Target, an S1 motif domain-containing protein from Chromobacterium: MPGPWQRESVKDGIRLNADVLSIRQTGLLVNQVPMMRLELKVWQDGFSRELTIEQLIDLGNMPRAGEKVEIMVDRHDPSRASYLRLAPAGDAPATRFP

Starting antibody Fv, with heavy and light chains each numbered sequentially: VH: QVQLVQSGAEVKKPGASVKVSCKASGYTFTDYLIHWVRQAPGQGLEWIGYIDPADGKTYYNQKFKNRVTMTRDTSTSTAYMELSRLRSEDTAVYYCARSPLWGDFPPRAMNIWGQGTTLTVSS VL: DIQMTQSPSSLSASVGDRVTITCKASQSVTKGSTSYLNWYQQKPGKAPKLLIYAASNLFSGVPSRFSGSGSGTDFTLTISPVQAEDFATYYCQQGLSELLTFGAGTKLELK

Backbone model:
Amino acid sequence: MPGPWQRESVKDGIRLNADVLSIRQTGLLVNQVPMMRLELKVWQDGFSRELTIEQLIDLGNMPRAGEKVEIMVDRHDPSRASYLRLAPAGDAPATRFP
Amino acid sequence: QVQLVQSGAEVKKPGASVKVSCKASGYTFTDYLIHWVRQAPGQGLEWIGYIDPADGKTYYNQKFKNRVTMTRDTSTSTAYMELSRLRSEDTAVYYCARSPLWGDFPPRAMNIWGQGTTLTVSS
Amino acid sequence: DIQMTQSPSSLSASVGDRVTITCKASQSVTKGSTSYLNWYQQKPGKAPKLLIYAASNLFSGVPSRFSGSGSGTDFTLTISPVQAEDFATYYCQQGLSELLTFGAGTKLELK
């Protein structure tokens, strides 16, 4: 049974690029994995919007403010997203995945 | 590259039907809505409806509801619009256009358009 | 049905001018802080191109001489300075209702 720290990943989603505008710890830890609050600028198809998510992020996969990342956005609820990984440095903001 | 490529021009008599195709490439077809929009000669743009290619659900402008059918084939990444009981007033260029799935963001903006298909309906 | 009224229907301008095109909705197309109003450019024989989304957001790759403003029922597209490639027809479109509607267009012609 998932608890409040164990948010379900987005399964029916659209993979998008985003810029990390800010990132901070919320103070919640689960098995020493911190719950992080991310403010993102999300790019889709030449459109952009801001999105805030909270997610447990393993220290080996931790993004920083100013970095480019890949996210998965729920197909039916664009406010639900999961951080996936860093994108390669130097990429232009992508409007969509190939 | 992302593109929508439509079938060629059609000439029809009143009372006939037409089926226009719109082949998508360069992206995941089921991740975006496909809209159909027409433009009569010298006139503005008129929205006909959309289809969600993932499940085939449609929403039609009520003006066309009894004469239009939108379908898709996910195996060929192709959307279709069929208009029946054609009238001379249906003479227009018919465009397909893509938007993101969510109606609130962007607010149903269509940023990728096909080249258009000219339909002429004449007796 | 939300009707969209554009004015003027046409206007003439010279390269370098500031041009303003208006769009009025028959009822508000603003819900919360989001205005469901988009602007397109269309040249003869070509499909429309998106310029502005959500009233004031410049679409990716669109030159900054285009700008949009407004809320509720009254919206404005501004081109400043007009360049030679800007002579075209401009459409507003609302996306608040499931029935999308366009304005009748404003043709921008070289003076």

All structures and binding effects here are computed predictions, not experimental measurements.

Round 1. With the starting antibody as the reference, judge methionine in place of heavy Trp102: does binding drop?

Prediction: Yes, it is expected to drop. The tryptophan rests against target Ile14, Gln44, Val73, Arg75 and Pro78 and hydrogen-bonds to the backbone of Asp74 and Arg75. The variant has no reliable pose, but methionine probably cannot replace the broad ring or its hydrogen-bond donor.

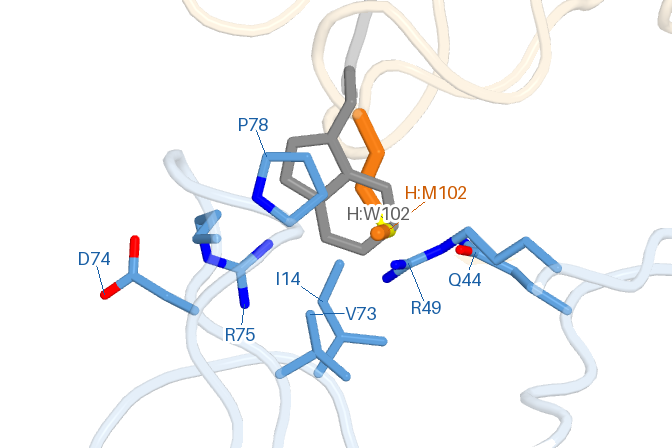
Heavy Trp102 (gray) and its methionine replacement (orange), with target residues including Ile14, Arg75 and Pro78 (blue). Here and below, any dashes link polar atoms that lie close in one sampled model; a bond that most other predictions lack is treated as absent in the text.

Round 2. How does predicted affinity change with tyrosine in place of heavy Asn111?

Prediction: Computed affinity holds steady, and the reference stays. Asparagine hydrogen-bonds to both the side chain and backbone of target Asp45. Tyrosine trades the backbone bond for packing against that residue and still touches target Phe47, apparently an even exchange.

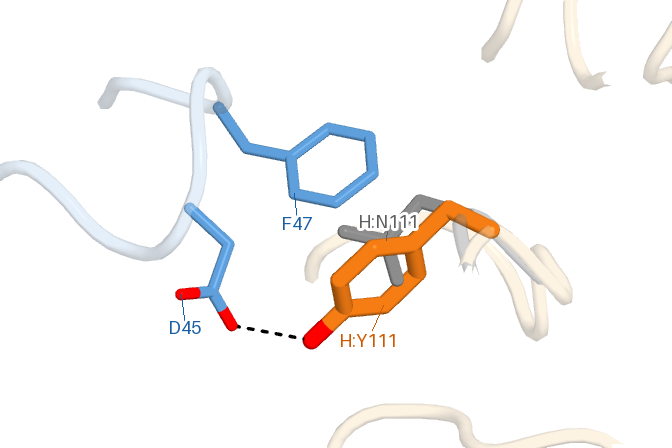
Tyrosine in place of heavy Asn111, with target Asp45 and Phe47.

Round 3. Does binding improve with threonine in place of heavy Tyr32 and asparagine in place of heavy Ala109?

Prediction: No, a regression is predicted. In the reference, Tyr32 lies against target Asp45 and Ala109 against target Phe47. The variant cannot be placed with confidence; either losing the ring or adding a larger, polar group beside Phe47 could be responsible.

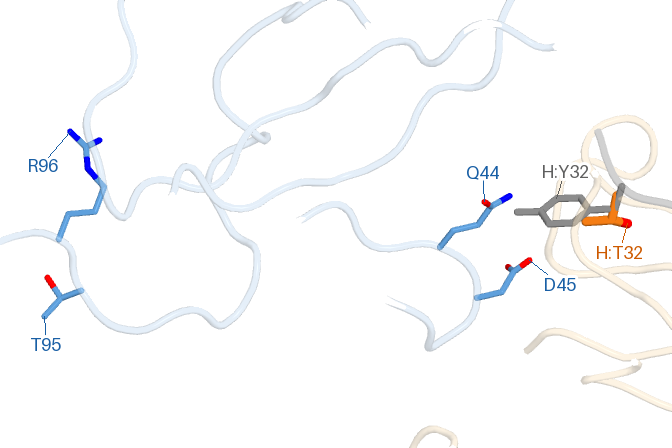
Threonine in place of heavy Tyr32, with target Gln44 and Asp45.

Round 4. Judge aspartate in place of heavy Phe105 with serine in place of light Phe59: does binding drop?

Prediction: Yes, modelled binding drops. Between them, the two rings cover the target from Asp45 to Arg49, and both touch Phe47. The new contacts are uncertain, but small polar side chains would presumably leave much of this surface uncovered.

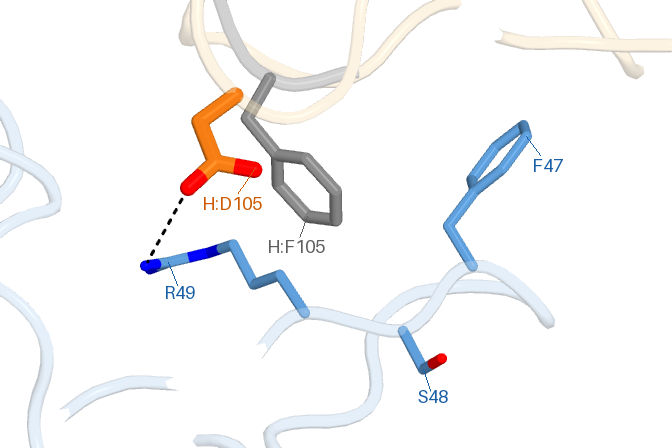
Aspartate in place of heavy Phe105, with target Phe47, Ser48 and Arg49.

Round 5. What happens to affinity with aspartate in place of heavy Pro100, proline in place of heavy Phe105 and threonine in place of light Leu96?

Prediction: Predicted affinity falls. Both original heavy residues contact target Phe47, whereas light Leu96 has no consistent target contact. Disturbed packing around Phe47 is plausible, though no dependable pose emerges and the three effects cannot be separated.

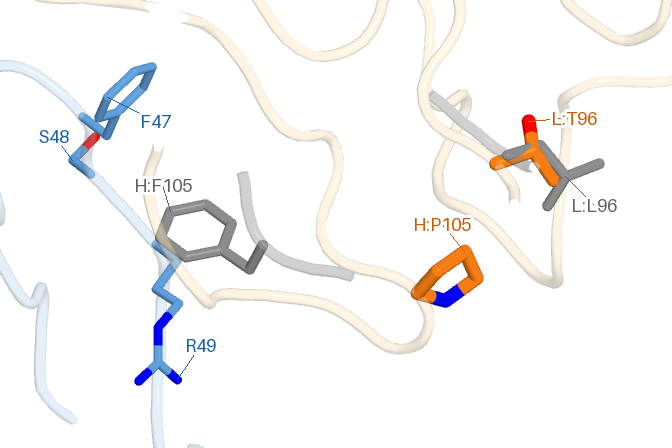
Proline in place of heavy Phe105 and threonine in place of light Leu96, overlaid on the reference pose with target Phe47, Ser48 and Arg49.

Round 6. Is serine in place of heavy Trp102 an improvement in binding?

Prediction: No, it is a computed regression, with no trustworthy pose. Serine is too short to span the target patch formed by Ile14, Val73, Arg75 and Pro78. Since hydrophobic methionine also falls short, the site seems to favor tryptophan's particular shape and hydrogen bonding.

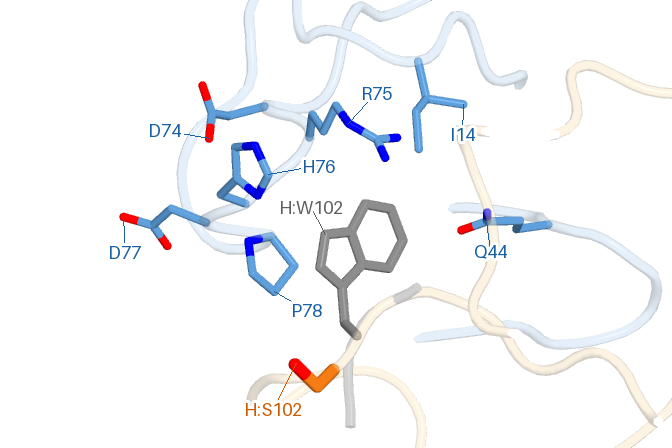
Serine in place of heavy Trp102, with target Ile14, Asp74, Arg75 and Pro78.

Round 7. Judge serine in place of heavy Thr30: does binding drop?

Prediction: No, it is expected to hold steady, and the reference keeps threonine. Both residues hydrogen-bond to target Arg75 through their own backbone, which likely explains why threonine's methyl group matters little.

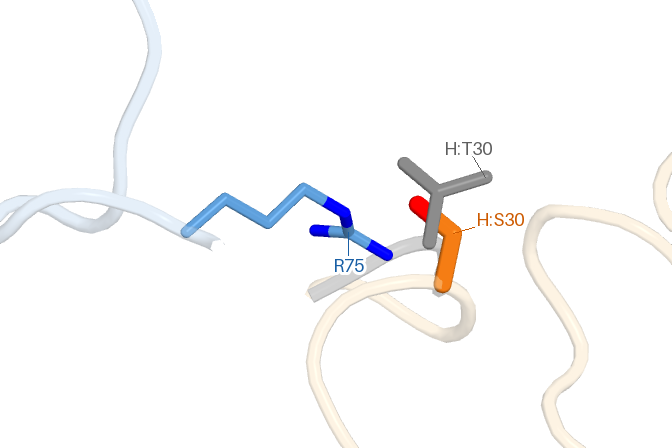
Serine in place of heavy Thr30, with target Arg75.

Round 8. How does affinity respond to asparagine in place of heavy Pro100, arginine in place of heavy Phe105 and leucine in place of heavy Pro106?

Prediction: Computed affinity falls. All three original residues touch target Phe47, and the variant's contacts are unresolved. Removing two prolines may loosen the loop, while arginine may be repelled by target Arg49.

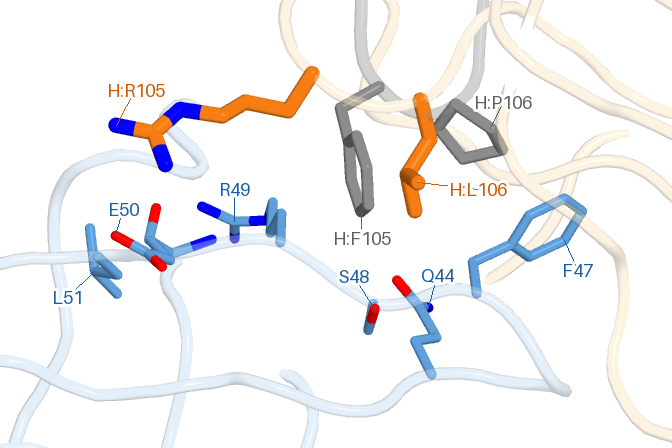
Arginine in place of heavy Phe105 and leucine in place of heavy Pro106, overlaid on the reference pose with target Phe47, Ser48 and Arg49.

Round 9. Does binding improve with isoleucine in place of heavy Asp31, valine in place of heavy Pro100 and glutamate in place of heavy Asn111?

Prediction: No, modelled binding regresses. Asp31 forms a salt bridge with target Arg75, Pro100 meets target Gln44 and Phe47, and Asn111 hydrogen-bonds to target Asp45. With all three altered and no reliable pose, the cause remains open.

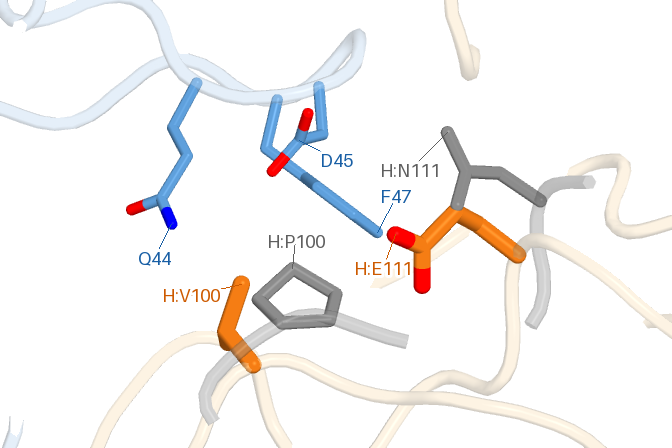
Glutamate in place of heavy Asn111 and valine in place of heavy Pro100, with target Gln44, Asp45 and Phe47.

Round 10. Judge tyrosine in place of heavy Asp31 with aspartate in place of heavy Asn111: does binding drop?

Prediction: No, predicted binding climbs, and this variant becomes the reference. Tyr31 gives up the salt bridge to target Arg75 but still touches Ile14. It hydrogen-bonds to the backbone of target Arg15 and, through its own backbone, to target Gln44.

Asp111 stays against target Phe47 but loses the bonds to Asp45 and puts a like charge near it, while heavy Tyr32 gains a hydrogen bond to Asp45. The new bonds plausibly outweigh the losses, though neither mutation is tested alone.

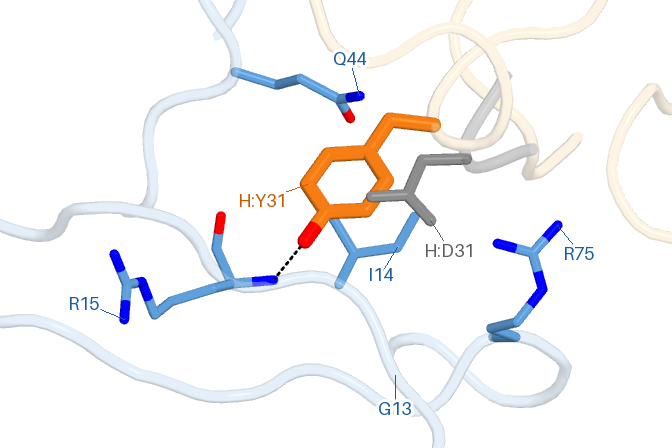
Tyrosine in place of heavy Asp31, with target Ile14, Arg15, Gln44 and Arg75.

Round 11. What change in affinity follows from leucine in place of heavy Tyr31?

Prediction: Predicted affinity falls sharply, and no convincing pose is found. Leucine could in principle lie against target Ile14, but it has neither a flat ring nor a hydroxyl to reach the Arg15 backbone. Hydrophobicity alone appears insufficient here.

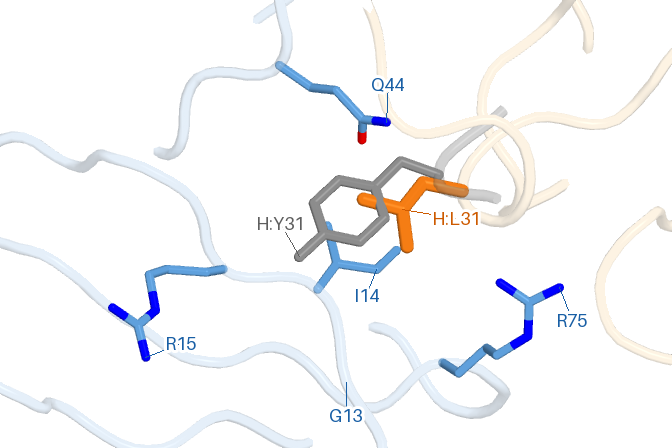
Leucine in place of heavy Tyr31, with target Ile14, Arg15 and Gln44.

Round 12. Does binding improve with glutamine in place of heavy Leu101, histidine in place of light Tyr53 and methionine in place of light Ser60?

Prediction: No, a regression is expected. Glutamine loses leucine's contacts with target Ile14 and Arg75. Histidine preserves the contacts with target Phe47 and Ser48, while methionine adds packing on target Trp43, Gly46 and Pro93 and a backbone bond to Gly46. However, the pose shifts, and heavy Thr30 and Tyr31 lose their backbone hydrogen bonds. The light chain's gains seem not to cover the heavy chain's losses.

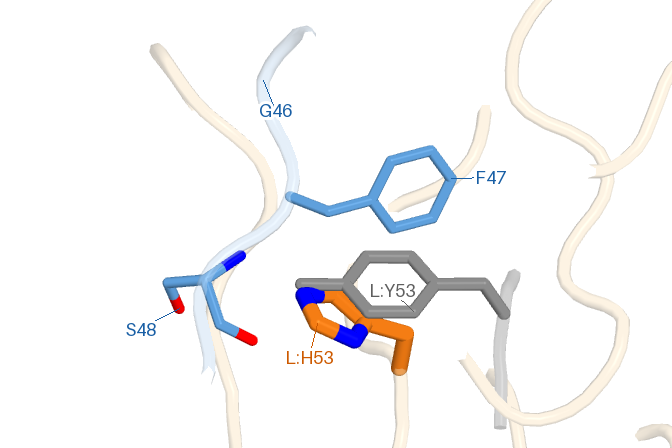
Histidine in place of light Tyr53, with target Gly46, Phe47 and Ser48.

Round 13. Judge asparagine in place of both heavy Tyr31 and heavy Asp111, with glycine in place of heavy Asp104: does binding drop?

Prediction: Yes, computed binding drops. In a shifted pose, Asn31 touches target Ile14 but lacks the bonds to Arg15 and Gln44, a likely cost. Asn111 remains against target Phe47. Gly104 loses only a glancing contact with target Pro78, though it may also make the loop more flexible.

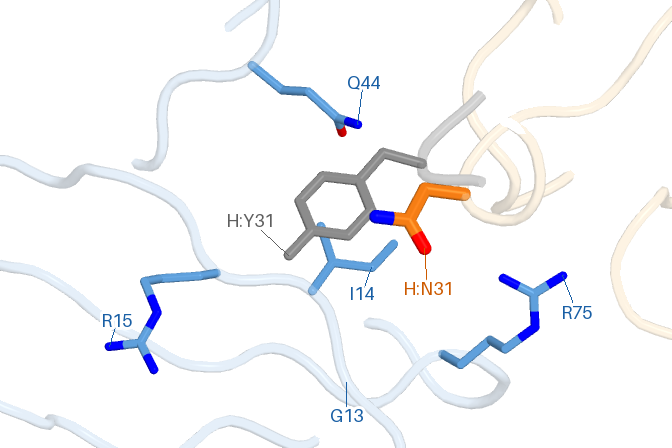
Asparagine in place of heavy Tyr31, with target Ile14, Arg15 and Gln44.

Round 14. How does affinity change with glutamine in place of heavy Leu101 and glutamate in place of heavy Phe105?

Prediction: Modelled affinity falls steeply. In the reference, Leu101 covers target Ile14 and Arg75, and Phe105 covers target Ser48, Arg49 and Pro78. The variant's pose is uncertain, but polar groups seem poor substitutes for this packing, even with arginines nearby.

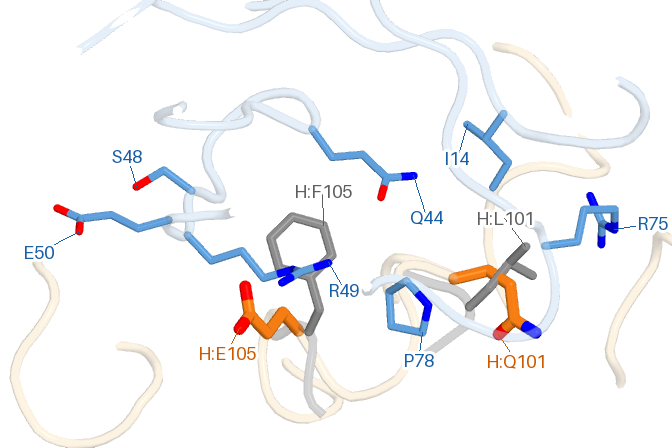
Glutamate in place of heavy Phe105 and glutamine in place of heavy Leu101, overlaid on the reference pose with target Ile14, Arg49 and Arg75.

Round 15. Does histidine in place of heavy Tyr31, with serine in place of light Tyr53, improve binding?

Prediction: No, a large regression is predicted. Each tyrosine combines packing with a hydrogen bond to the target backbone: heavy Tyr31 at Ile14 and Arg15, light Tyr53 at Phe47 and Ser48. These shorter replacements may not manage both jobs, but there is no reliable pose to check.

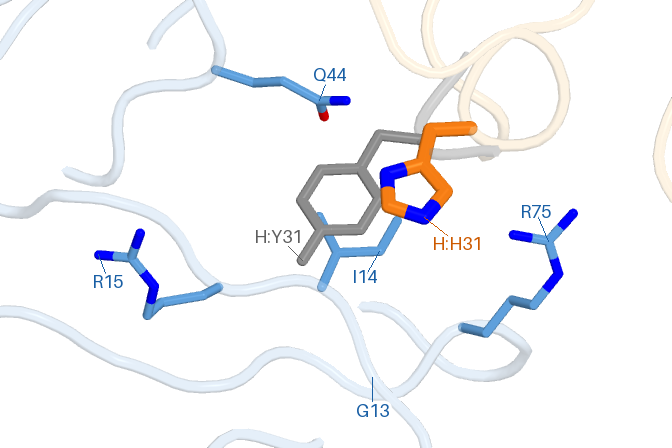
Histidine in place of heavy Tyr31, with target Ile14, Arg15 and Gln44.

Round 16. Judge alanine in place of heavy Pro106: does binding drop?

Prediction: No, it is expected to climb, and the mutation joins the reference. Alanine touches target Phe47 as proline does, while neighboring heavy Phe105 gains contacts with target Val42 and Gln44. Releasing proline's backbone constraint may let that ring settle more fully onto the target.

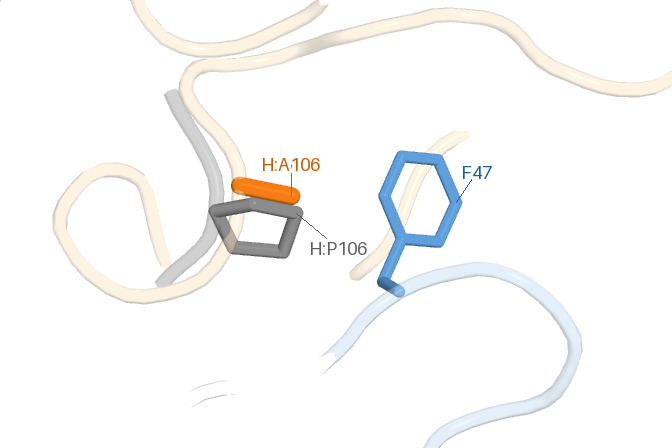
Alanine in place of heavy Pro106, with target Phe47.

Round 17. What happens to affinity with phenylalanine in place of heavy Tyr31 and asparagine in place of heavy Asp111?

Prediction: Computed affinity falls a long way. Phenylalanine still meets target Ile14, but the hydrogen bonds to Arg15 and Gln44 disappear. Asn111 regains its bonds to target Asp45 as heavy Tyr32 loses its own. This suggests that the Tyr31 hydroxyl matters, although the second mutation may contribute.

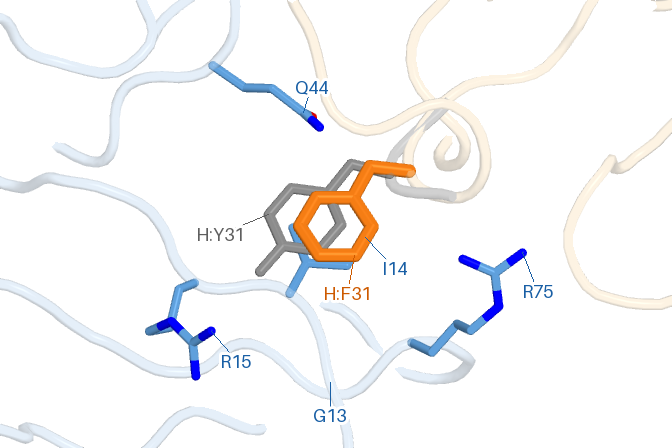
Phenylalanine in place of heavy Tyr31, with target Ile14, Arg15 and Gln44.

Round 18. Does binding improve with proline in place of heavy Gly103, tryptophan in place of heavy Phe105 and leucine in place of light Phe59?

Prediction: Yes, an improvement is predicted, and all three mutations are kept. Trp105 gives up target Gln44 and Phe47 but retains Val42, Ser48 and Arg49, reaches Leu16 and hydrogen-bonds to the Ser48 backbone. Light Leu59 still covers target Gly46 and Phe47, and light Ser60 gains packing and a backbone bond with Gly46. Pro103 makes no lasting target contact but may stiffen the loop. No single mutation can be credited.

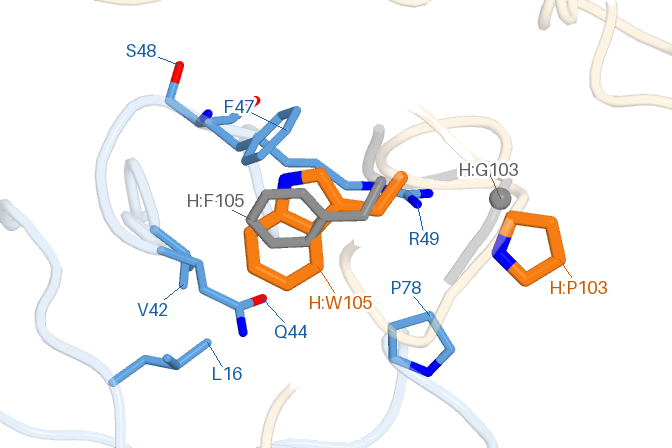
Tryptophan in place of heavy Phe105 and proline in place of heavy Gly103, with target Leu16, Val42, Ser48 and Arg49.

The round 18 design is the best overall and is predicted to bind far better than the start. It carries heavy Tyr31, Pro103, Trp105, Ala106 and Asp111, together with light Leu59.

Final sequences: VH: QVQLVQSGAEVKKPGASVKVSCKASGYTFTYYLIHWVRQAPGQGLEWIGYIDPADGKTYYNQKFKNRVTMTRDTSTSTAYMELSRLRSEDTAVYYCARSPLWPDWAPRAMDIWGQGTTLTVSS VL: DIQMTQSPSSLSASVGDRVTITCKASQSVTKGSTSYLNWYQQKPGKAPKLLIYAASNLLSGVPSRFSGSGSGTDFTLTISPVQAEDFATYYCQQGLSELLTFGAGTKLELK

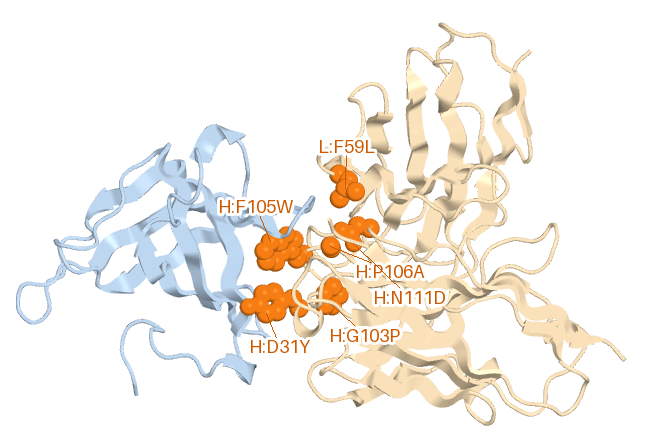
The final complex, with the target pale blue, the antibody pale orange and side chains that differ from the start as orange spheres.

Against this target, the predictions favor aromatic side chains that both pack and hydrogen-bond to exposed backbone. These are heavy Tyr31 at target Ile14 and Arg15, heavy Trp102 around target Arg75, heavy Trp105 at target Leu16, Val42 and Ser48, and light Tyr53 at target Phe47 and Ser48. Single mutations support the first two most directly.

The favored design also surrounds target Phe47 with nonpolar side chains from heavy Pro100, Ala106 and Ala109 and light Leu50 and Leu59, and keeps heavy Leu101 against target Ile14. Salt bridges join heavy Asp52 to target Arg75 and heavy Arg98 to target Asp45, though neither is tested. Heavy positions 30 and 111 allow some variation. The predictions argue against replacing heavy Tyr31 or Trp102 with smaller residues and against restoring proline at heavy 106. Less directly, since the evidence comes from combined mutations, they discourage charged or strongly polar side chains at heavy 100, 101 and 105.